# Side-chain replacements in a nanobody directed at a VapC45 PIN-like protein

The surface covered by this nanobody is a largely helical face of a VapC45 PIN-like domain-containing protein from Cytophagales. Aromatic residues and prolines form a nonpolar patch there, bordered by acidic and basic side chains. All structures and effects described here come from computational prediction, and real binding may differ.

Target sequence: MPILLLDENLPKKLKYRFGEGYDVTTVPERGWSSLKNGELLKAMHDAGIEFLITADKNLSYQQNYQKLGIKLIVLNTVDNQYEFVLPFVPKIKALFGQDIIQDYNWIDL

Starting nanobody: QVQLVESGGGLVQVGGSLRLSCVVSGSIGSIHSFGWYRQAPGKRREMVADIALFGVTEYAGSVKGRFTISRDNAKKTSYLQMNNVKPEDTGVYYCRLETEDVYWGQGTQVTVSS

Modelled complex:
């Protein structure tokens, strides 16, 4: 069962749309809102959280995500409001139907 | 106040087709999604189909390729086209509307007979 972290700038209620088979948590719920990206990735590694869902299109420049065993799921959204990011949920879930998930995943609608 | 009224349920033969409708009345904010859920006797209510902004859909595996969800924003209406129905599709079908709040219809019975 994949453990997914929603980045701080994504709406919290998105976690409730994944349904069974997913363990979804958020940066604020973990108390990680003050962490910069490198610190966030380290905290994920130490907590055993492998997947980060984010709208930050520049995060791939973080040198340590691959070495930390973290996979990025980057949403190509024009707006981080709930109604605009909600359609991404089934697209994200489709990644987990594949045999192999890449370290970097760019999601379009 | 907001009300969801389902219609189109009834008896349908295996392999047949049925179209469910859900009309929203009352004043609502932005619609985030329409969904259709179903509940068979002794089972929990399960998602059948969902349609969100930009026409992005999601289907339960058991109905994919057979059912189609759509919406008409002008009429504030969601549709579920049920094709090639099977006995396991029998149940009460509920319309779900998500805005800032979640609303449910009263349900419409679909019974698939052989």
């Amino acid at each position: 069962m994949p453990i997914l972290l929603l980045d701080e700038n994504l709406p919290k209620k998105l976690k409730y749309r994944f349904g069974e088979g997913y363990d979804v948590t958020t940066v604020p719920e973990r108390g990680w809102s003050s962490l910069k990206n490198g610190e966030l990735l380290k905290a994920m590694h130490d907590a055993g959280i492998e997947f980060l869902i984010t709208a930050d299109k520049n995060l791939s420049y973080q040198q340590n995500y691959q070495k930390l065993g973290i996979k990025l799921i980057v949403l190509n959204t024009v707006d981080n409001q709930y109604e605009f990011v909600l359609p991404f949920v089934p697209k994200i879930k489709a990644l987990f139907g594949q045999d192999i998930i890449q370290d970097y995943n760019w999601i379009d609608l | 106040q907001v009300q969801l009224v389902e219609s189109g349920g009834g008896l349908v033969q295996v392999g047949g087709s049925l179209r469910l409708s859900c009309v929203v009345s009352g004043s609502i904010g932005s619609i985030h999604s329409f969904g259709w859920y179903r509940q068979a006797p002794g089972k929990r209510r399960e998602m059948v189909a969902d349609i969100a902004l930009f026409g992005v859909t999601e289907y339960a595996g058991s109905v994919k390729g057979r059912f189609t969800i759509s919406r008409d924003n002008a009429k504030k209406t969601s549709y579920l086209q049920m094709n090639n129905v099977k006995p396991e599709d029998t149940g009460v079908y509920y319309c779900r509307l998500e805005t800032e709040d979640v609303y449910w219809g009263q349900g419409t019975q679909v019974t698939v007979s052989s």

Residues are numbered sequentially along each chain, without an antibody numbering scheme. At the outset, binder His32 in CDR1 lies against target Tyr82 and Glu83, while CDR2 covers target Phe84, Pro87, Pro90 and Leu109. Binder Ser33, Asp50 and Glu98 converge on target Arg17. Each variant is built from, and compared with, the best design so far, called the reference.

## 1. Positions 29 and 32

Gly29→Ser with His32→Phe, both in CDR1, gives a much lower predicted affinity. In the reference, binder Gly29 has no lasting contact and His32 rests on target Tyr82 and Glu83. The variant cannot be placed reliably on the target, so neither replacement can be singled out. The starting design remains the reference.

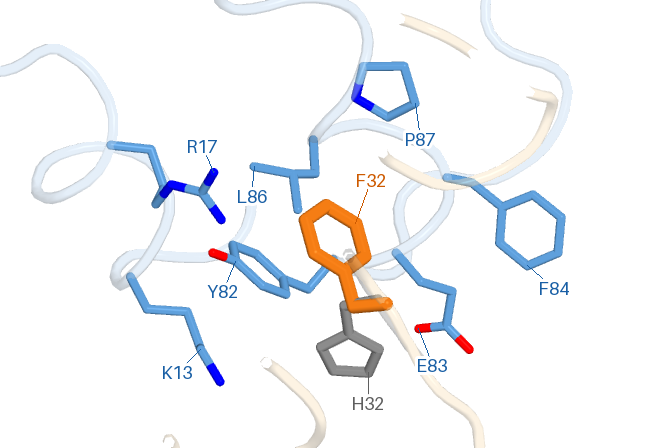
His32→Phe near target Tyr82 and Glu83, overlaid on the earlier pose, with the old side chain gray, the new one orange and target residues blue. In every panel, a dashed line is a polar contact in that particular model; the text counts only contacts that most of the models share.

## 2. Positions 30 and 32

With Ser30→Arg and His32→Phe, predicted affinity is higher. Binder Ser30 only grazes target Glu83, whereas the longer, positive arginine forms a salt bridge with it. Phe32 keeps the histidine's packing on target Tyr82 and Glu83. The new charge pair is a plausible source of the gain, although the two effects are not separated. Both replacements enter the reference.

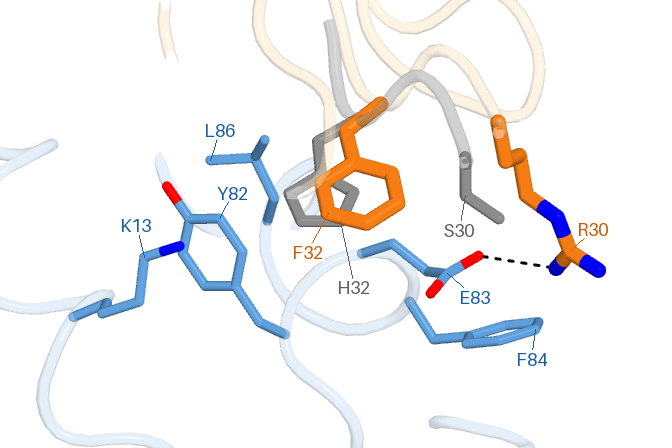
Ser30→Arg and His32→Phe beside target Tyr82, Glu83 and Phe84.

## 3. Positions 56 and 98

Predicted affinity is far lower for Val56→Ile in CDR2 combined with Glu98→His in CDR3, and no dependable complex emerges. In the reference, binder Val56 lies on target Pro87. Binder Glu98 forms salt bridges with target Lys13 and Arg17, and both packs against and hydrogen-bonds to Tyr82. Losing that carboxylate is a likely cost, though the larger isoleucine may contribute. The pair is discarded.

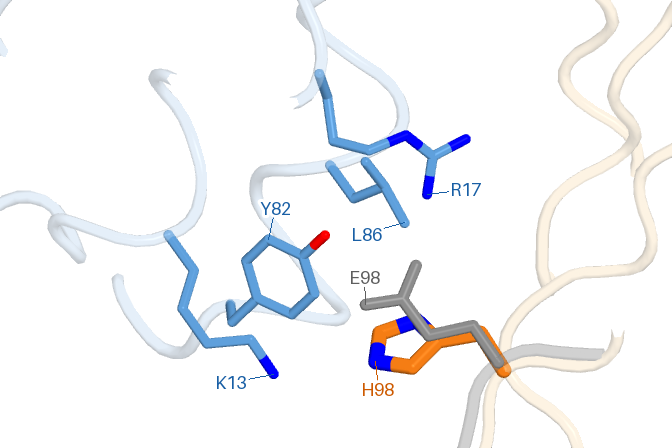
Glu98→His near target Lys13, Arg17 and Tyr82, overlaid on the earlier pose.

## 4. Position 55

The single CDR2 replacement Gly55→Asp yields a higher predicted affinity. Neither residue makes steady contact with the target, so the contacts do not explain the gain. Aspartate might restrain the loop or act through longer-range electrostatics. Asp55 is carried forward.

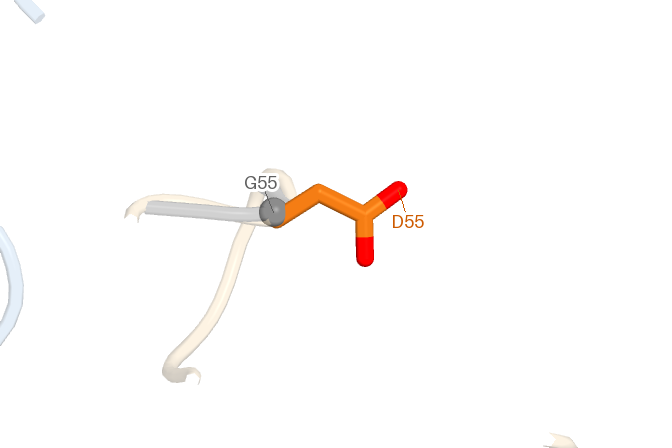
Gly55→Asp, with no target residue near enough to be drawn.

## 5. Positions 30 and 32

When Arg30→Asp accompanies Phe32→Gly, predicted affinity is much lower, and the binding orientation becomes uncertain. Aspartate puts a negative charge where the binder's arginine paired with target Glu83, and glycine removes the ring covering target Tyr82 and Glu83. Either could undermine the grip of CDR1, and neither is kept.

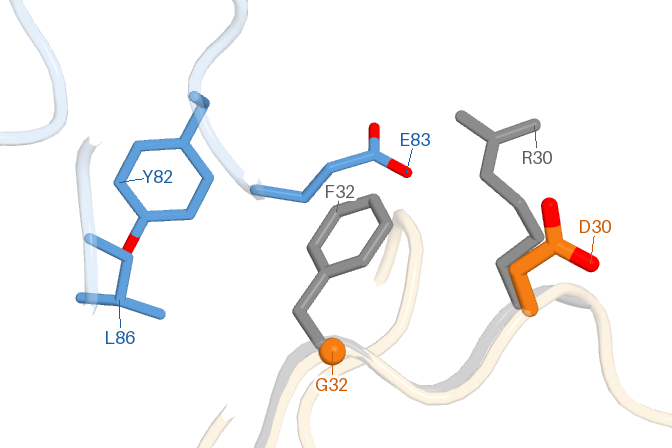
Arg30→Asp and Phe32→Gly near target Tyr82, Glu83 and Leu86, overlaid on the earlier pose.

## 6. Positions 33 and 54

Ser33→Gly in CDR1 and Phe54→Ala in CDR2 together make predicted affinity far lower. Binder Ser33 only brushes target Arg17 and Leu86, but Phe54 packs against target Phe84 and Leu109, a nonpolar surface that alanine is probably too small to cover. Glycine may also loosen CDR1. No credible pose is found, and the reference stands.

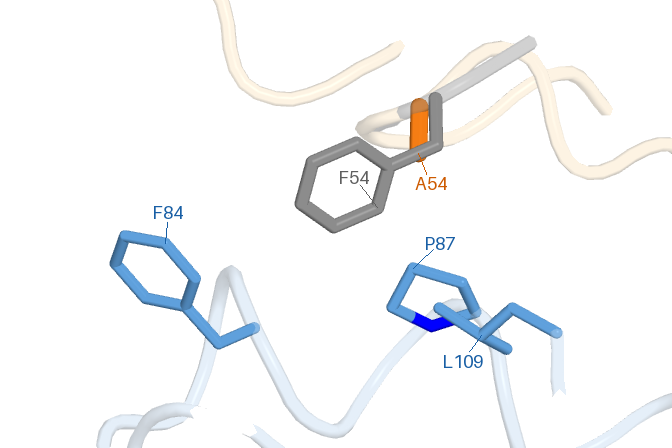
Phe54→Ala near target Phe84, Pro87 and Leu109, overlaid on the earlier pose.

## 7. Positions 33 and 58

For Ser33→Gly with Glu58→Arg, predicted affinity is much lower and the complex is poorly defined. In the reference, binder Glu58 of CDR2 lies on target Pro90 and pairs with Lys93, so reversing its charge could turn attraction into repulsion. Because this variant shares Gly33 with the previous one, the glycine could equally account for both losses. The variant is set aside.

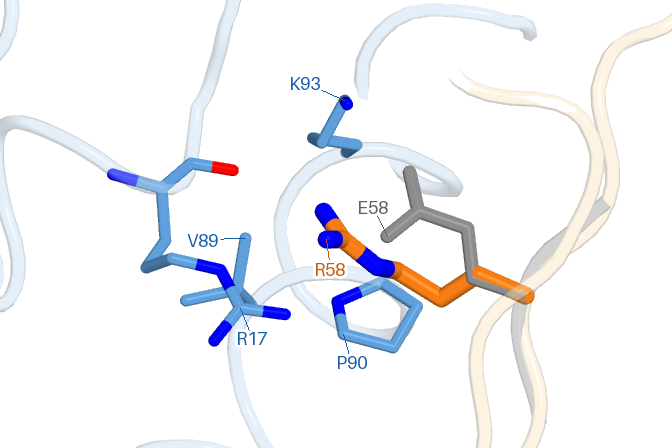
Glu58→Arg near target Pro90 and Lys93, overlaid on the earlier pose.

## 8. Positions 32 and 53

Phe32→His and Leu53→Arg leave predicted affinity far lower, with no trustworthy placement on the target. The first restores the starting residue, which packs on target Tyr82 and Glu83 much as phenylalanine does. Suspicion therefore leans toward the second, in CDR2, where a long charged chain replaces a leucine lying against target Glu83 and the nonpolar Phe84. Neither is retained.

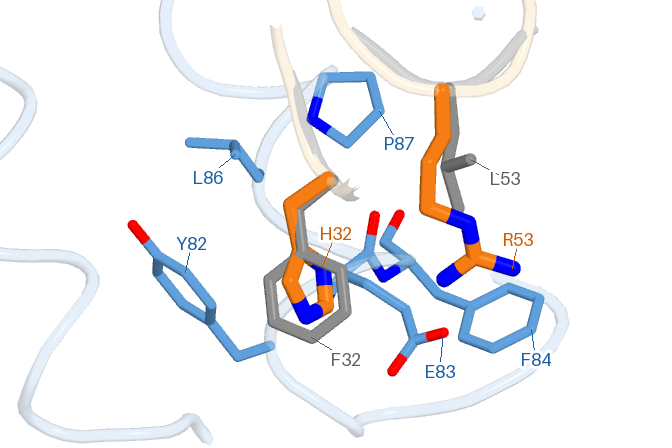
Phe32→His and Leu53→Arg near target Tyr82, Glu83 and Phe84, overlaid on the earlier pose.

## 9. Positions 53 and 96

Pairing Leu53→Arg with Arg96→Glu in CDR3 gives a much lower predicted affinity. Binder Arg96 sits close to the like-charged target Arg17, so glutamate might be expected to help, yet no reliable complex forms. Arg53 may again disturb the packing on target Glu83 and Phe84, or Glu96 may crowd the binder's own acidic Asp50 and Glu98. The reference is unchanged.

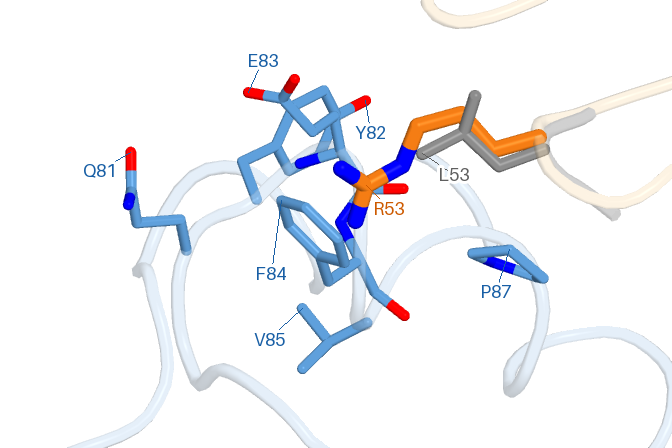
Leu53→Arg near target Glu83, Phe84 and Pro87, overlaid on the earlier pose.

## 10. Position 29

Gly29→Ser alone leaves predicted affinity about the same. Neither residue engages the target steadily, although the neighboring binder Arg30 gains packing against target Glu83. Serine is thus tolerated here and Phe32 is already in the reference, so the loss in variant 1 may depend on its sequence context. Gly29 stays.

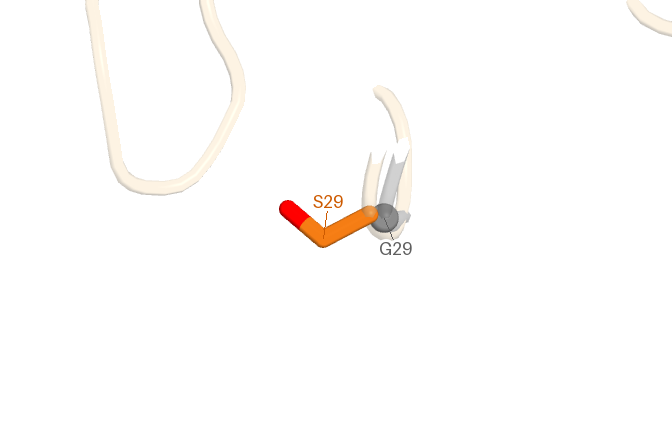
Gly29→Ser, with no target residue within drawing distance.

## 11. Positions 56 and 57

The adjacent CDR2 replacements Val56→Leu and Thr57→Ser result in a far lower predicted affinity and an unresolved pose. In the reference, binder Val56 fits against target Pro87 and Leu109, while Thr57 just reaches Pro90. Both replacements are conservative, but each removes a β-branched side chain, which may alter the local backbone. As in variant 3, a larger residue at 56 might also fit poorly. Both are dropped.

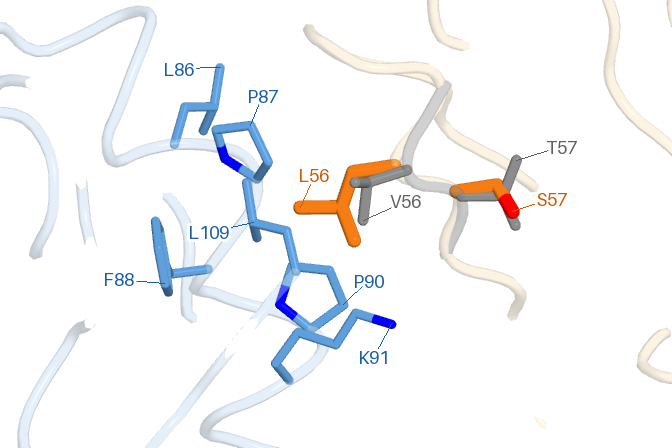
Val56→Leu and Thr57→Ser near target Pro87, Pro90 and Leu109, overlaid on the earlier pose.

## 12. Positions 52 and 53

Predicted affinity is higher with Ala52→Tyr and Leu53→Gly in CDR2. Binder Ala52 touches target Leu86 and Pro87; tyrosine keeps these contacts, extends to Pro90 and hydrogen-bonds to Arg17. Its nonpolar ring and polar hydroxyl suit this mixed site.

Binder Gly53 gives up the leucine's packing on target Glu83 and Phe84 and merely skims Pro87, while binder Val56 gains contact with target Lys91. The glycine may give the loop room to settle around the tyrosine, but neither replacement is tested alone. The pair joins the reference.

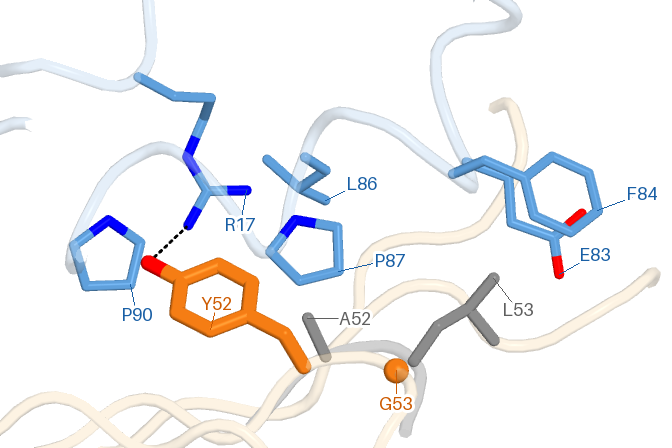
Ala52→Tyr and Leu53→Gly among target Arg17, Leu86, Pro87 and Pro90.

## 13. Positions 32 and 100

Phe32→Ile, together with Glu100→Leu in CDR3, makes predicted affinity much lower. Binder residue 32 leaves target Tyr82 and Glu83 to pack on Arg17, and the faint contact of residue 100 moves from target Lys13 to Arg17. Binder Glu98 gains a salt bridge with target Lys13, but Val56 loses Lys91. The nanobody appears to shift, perhaps because isoleucine cannot stand in for a flat ring. The variant is not adopted.

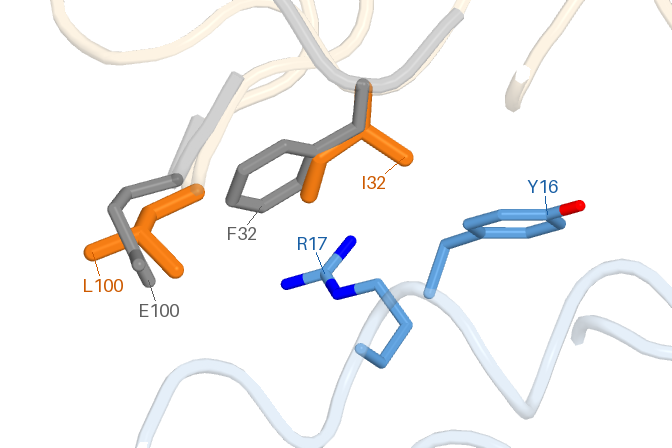
Phe32→Ile and Glu100→Leu near target Tyr16 and Arg17, with the old binder overlaid on the new pose.

## 14. Positions 52 and 58

With Tyr52→Glu and Glu58→Lys, predicted affinity is far lower and no convincing pose remains. Glutamate could in principle pair with target Arg17, but it lacks the ring that covers Leu86, Pro87 and Pro90. Binder Lys58, like arginine in variant 7, would set a positive charge against target Lys93. Either may be responsible, and the reference holds.

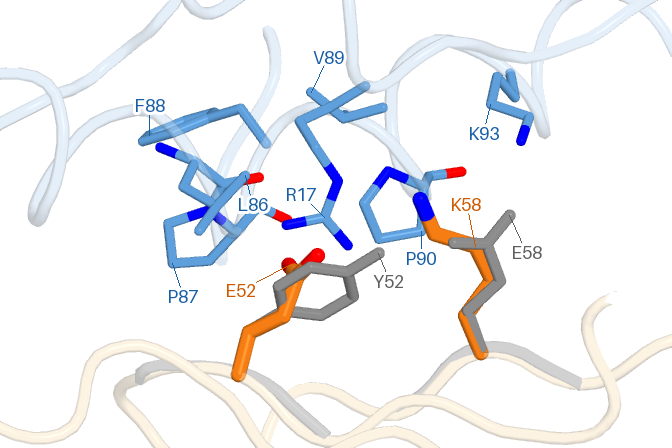
Tyr52→Glu and Glu58→Lys near target Arg17, Pro87, Pro90 and Lys93, overlaid on the earlier pose.

## 15. Positions 30 and 53

Arg30→Val with Gly53→Ala gives a lower predicted affinity. Binder Val30 scarcely reaches target Glu83, forfeiting the arginine's salt bridge and packing. Binder Ala53 makes only light contact with target Glu83 and Pro87, and binder Val56 loses its packing on target Lys91 and Leu109. The missing charge pair and a slight displacement of CDR2 may both matter. Arg30 and Gly53 remain.

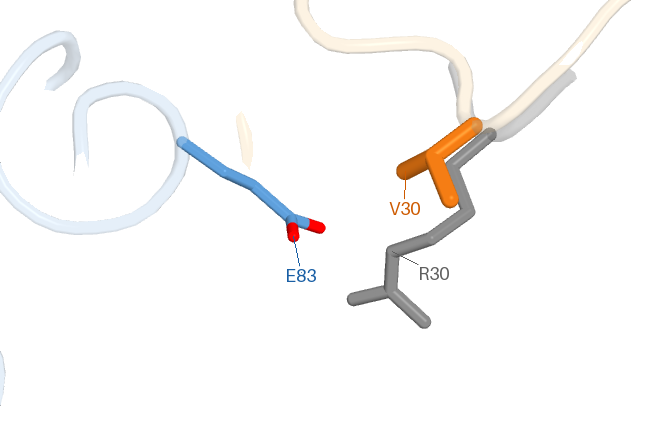
Arg30→Val beside target Glu83.

## 16. Positions 33 and 98

Predicted affinity is much lower for Ser33→Gly with Glu98→Lys, which cannot be positioned with confidence. Lysine would face target Arg17 with a like charge, replacing a binder glutamate that pairs with it and also holds target Tyr82. This agrees with variant 3, although Gly33 again confounds the reading. Neither replacement is carried forward.

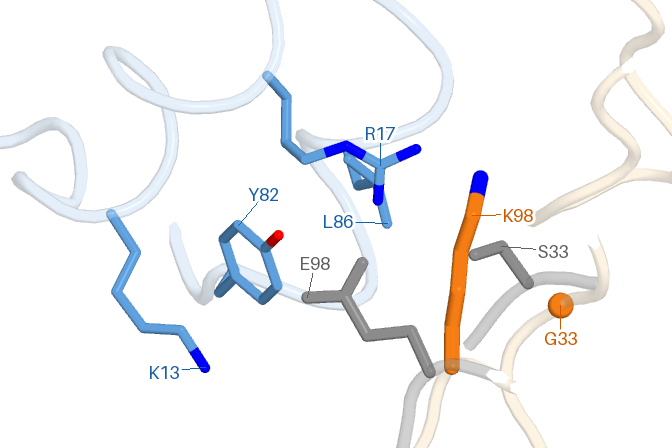
Ser33→Gly and Glu98→Lys near target Lys13, Arg17 and Tyr82, overlaid on the earlier pose.

## 17. Position 33

After Ser33→Asn, predicted affinity is essentially unchanged. The binder's serine lightly touches target Arg17 and Leu86, whereas asparagine hydrogen-bonds to Arg17. The extra bond may add little because binder Asp50, Tyr52 and Glu98 already engage that arginine. Ser33 is retained.

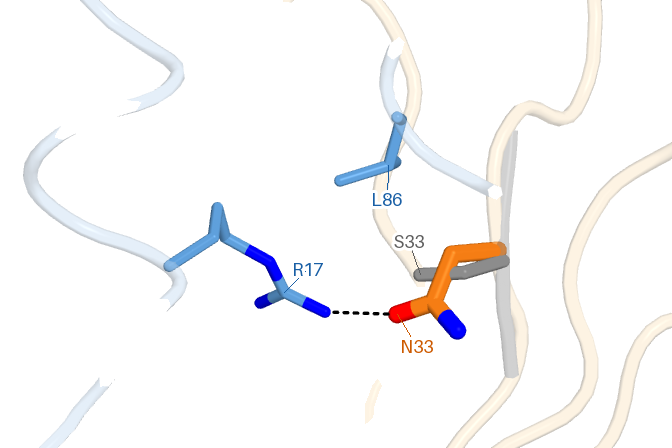
Ser33→Asn beside target Arg17 and Leu86.

## The resulting design and what the target favors

The best design is variant 12, which carries Ser30→Arg, His32→Phe, Ala52→Tyr, Leu53→Gly and Gly55→Asp. Its interface is modelled with confidence, and its predicted affinity is much higher than that of the starting nanobody.

Final nanobody: QVQLVESGGGLVQVGGSLRLSCVVSGSIGRIFSFGWYRQAPGKRREMVADIYGFDVTEYAGSVKGRFTISRDNAKKTSYLQMNNVKPEDTGVYYCRLETEDVYWGQGTQVTVSS

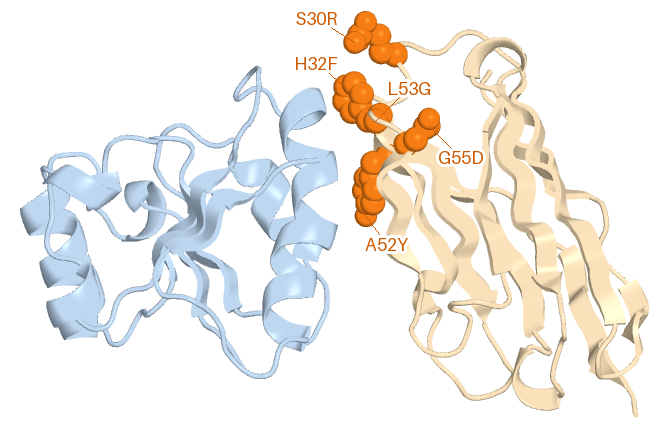
The whole final complex, with the target pale blue, the binder pale orange and side chains that differ from the start as orange spheres.

The predictions favor a nonpolar core on the target's helical face, surrounded by complementary charges. In the binder, that core consists of an aromatic ring at 32 over target Tyr82 and Glu83, tyrosine at 52 over Leu86, Pro87 and Pro90, phenylalanine at 54 against Phe84 and Leu109, and a compact valine at 56 on Pro87. Glycine at 53 works alongside the tyrosine, and aspartate at 55 helps without direct contact.

Around the core, the favored binder offers arginine at 30 to target Glu83, glutamate at 58 to Lys93, and glutamate at 98 to Arg17 and Tyr82. Salt bridges from binder Asp50 to target Arg17 and from binder framework Arg44 to target Glu20 complete the interface, though neither is tested by replacement.

The predictions discourage positive residues at binder positions 53, 58 and 98, loss of the rings at 32, 52 and 54, larger side chains at 56, glycine at 33, and loss of the positive charge at 30. Each of these warnings comes from paired replacements, so it marks a likely liability whose individual cost remains unknown.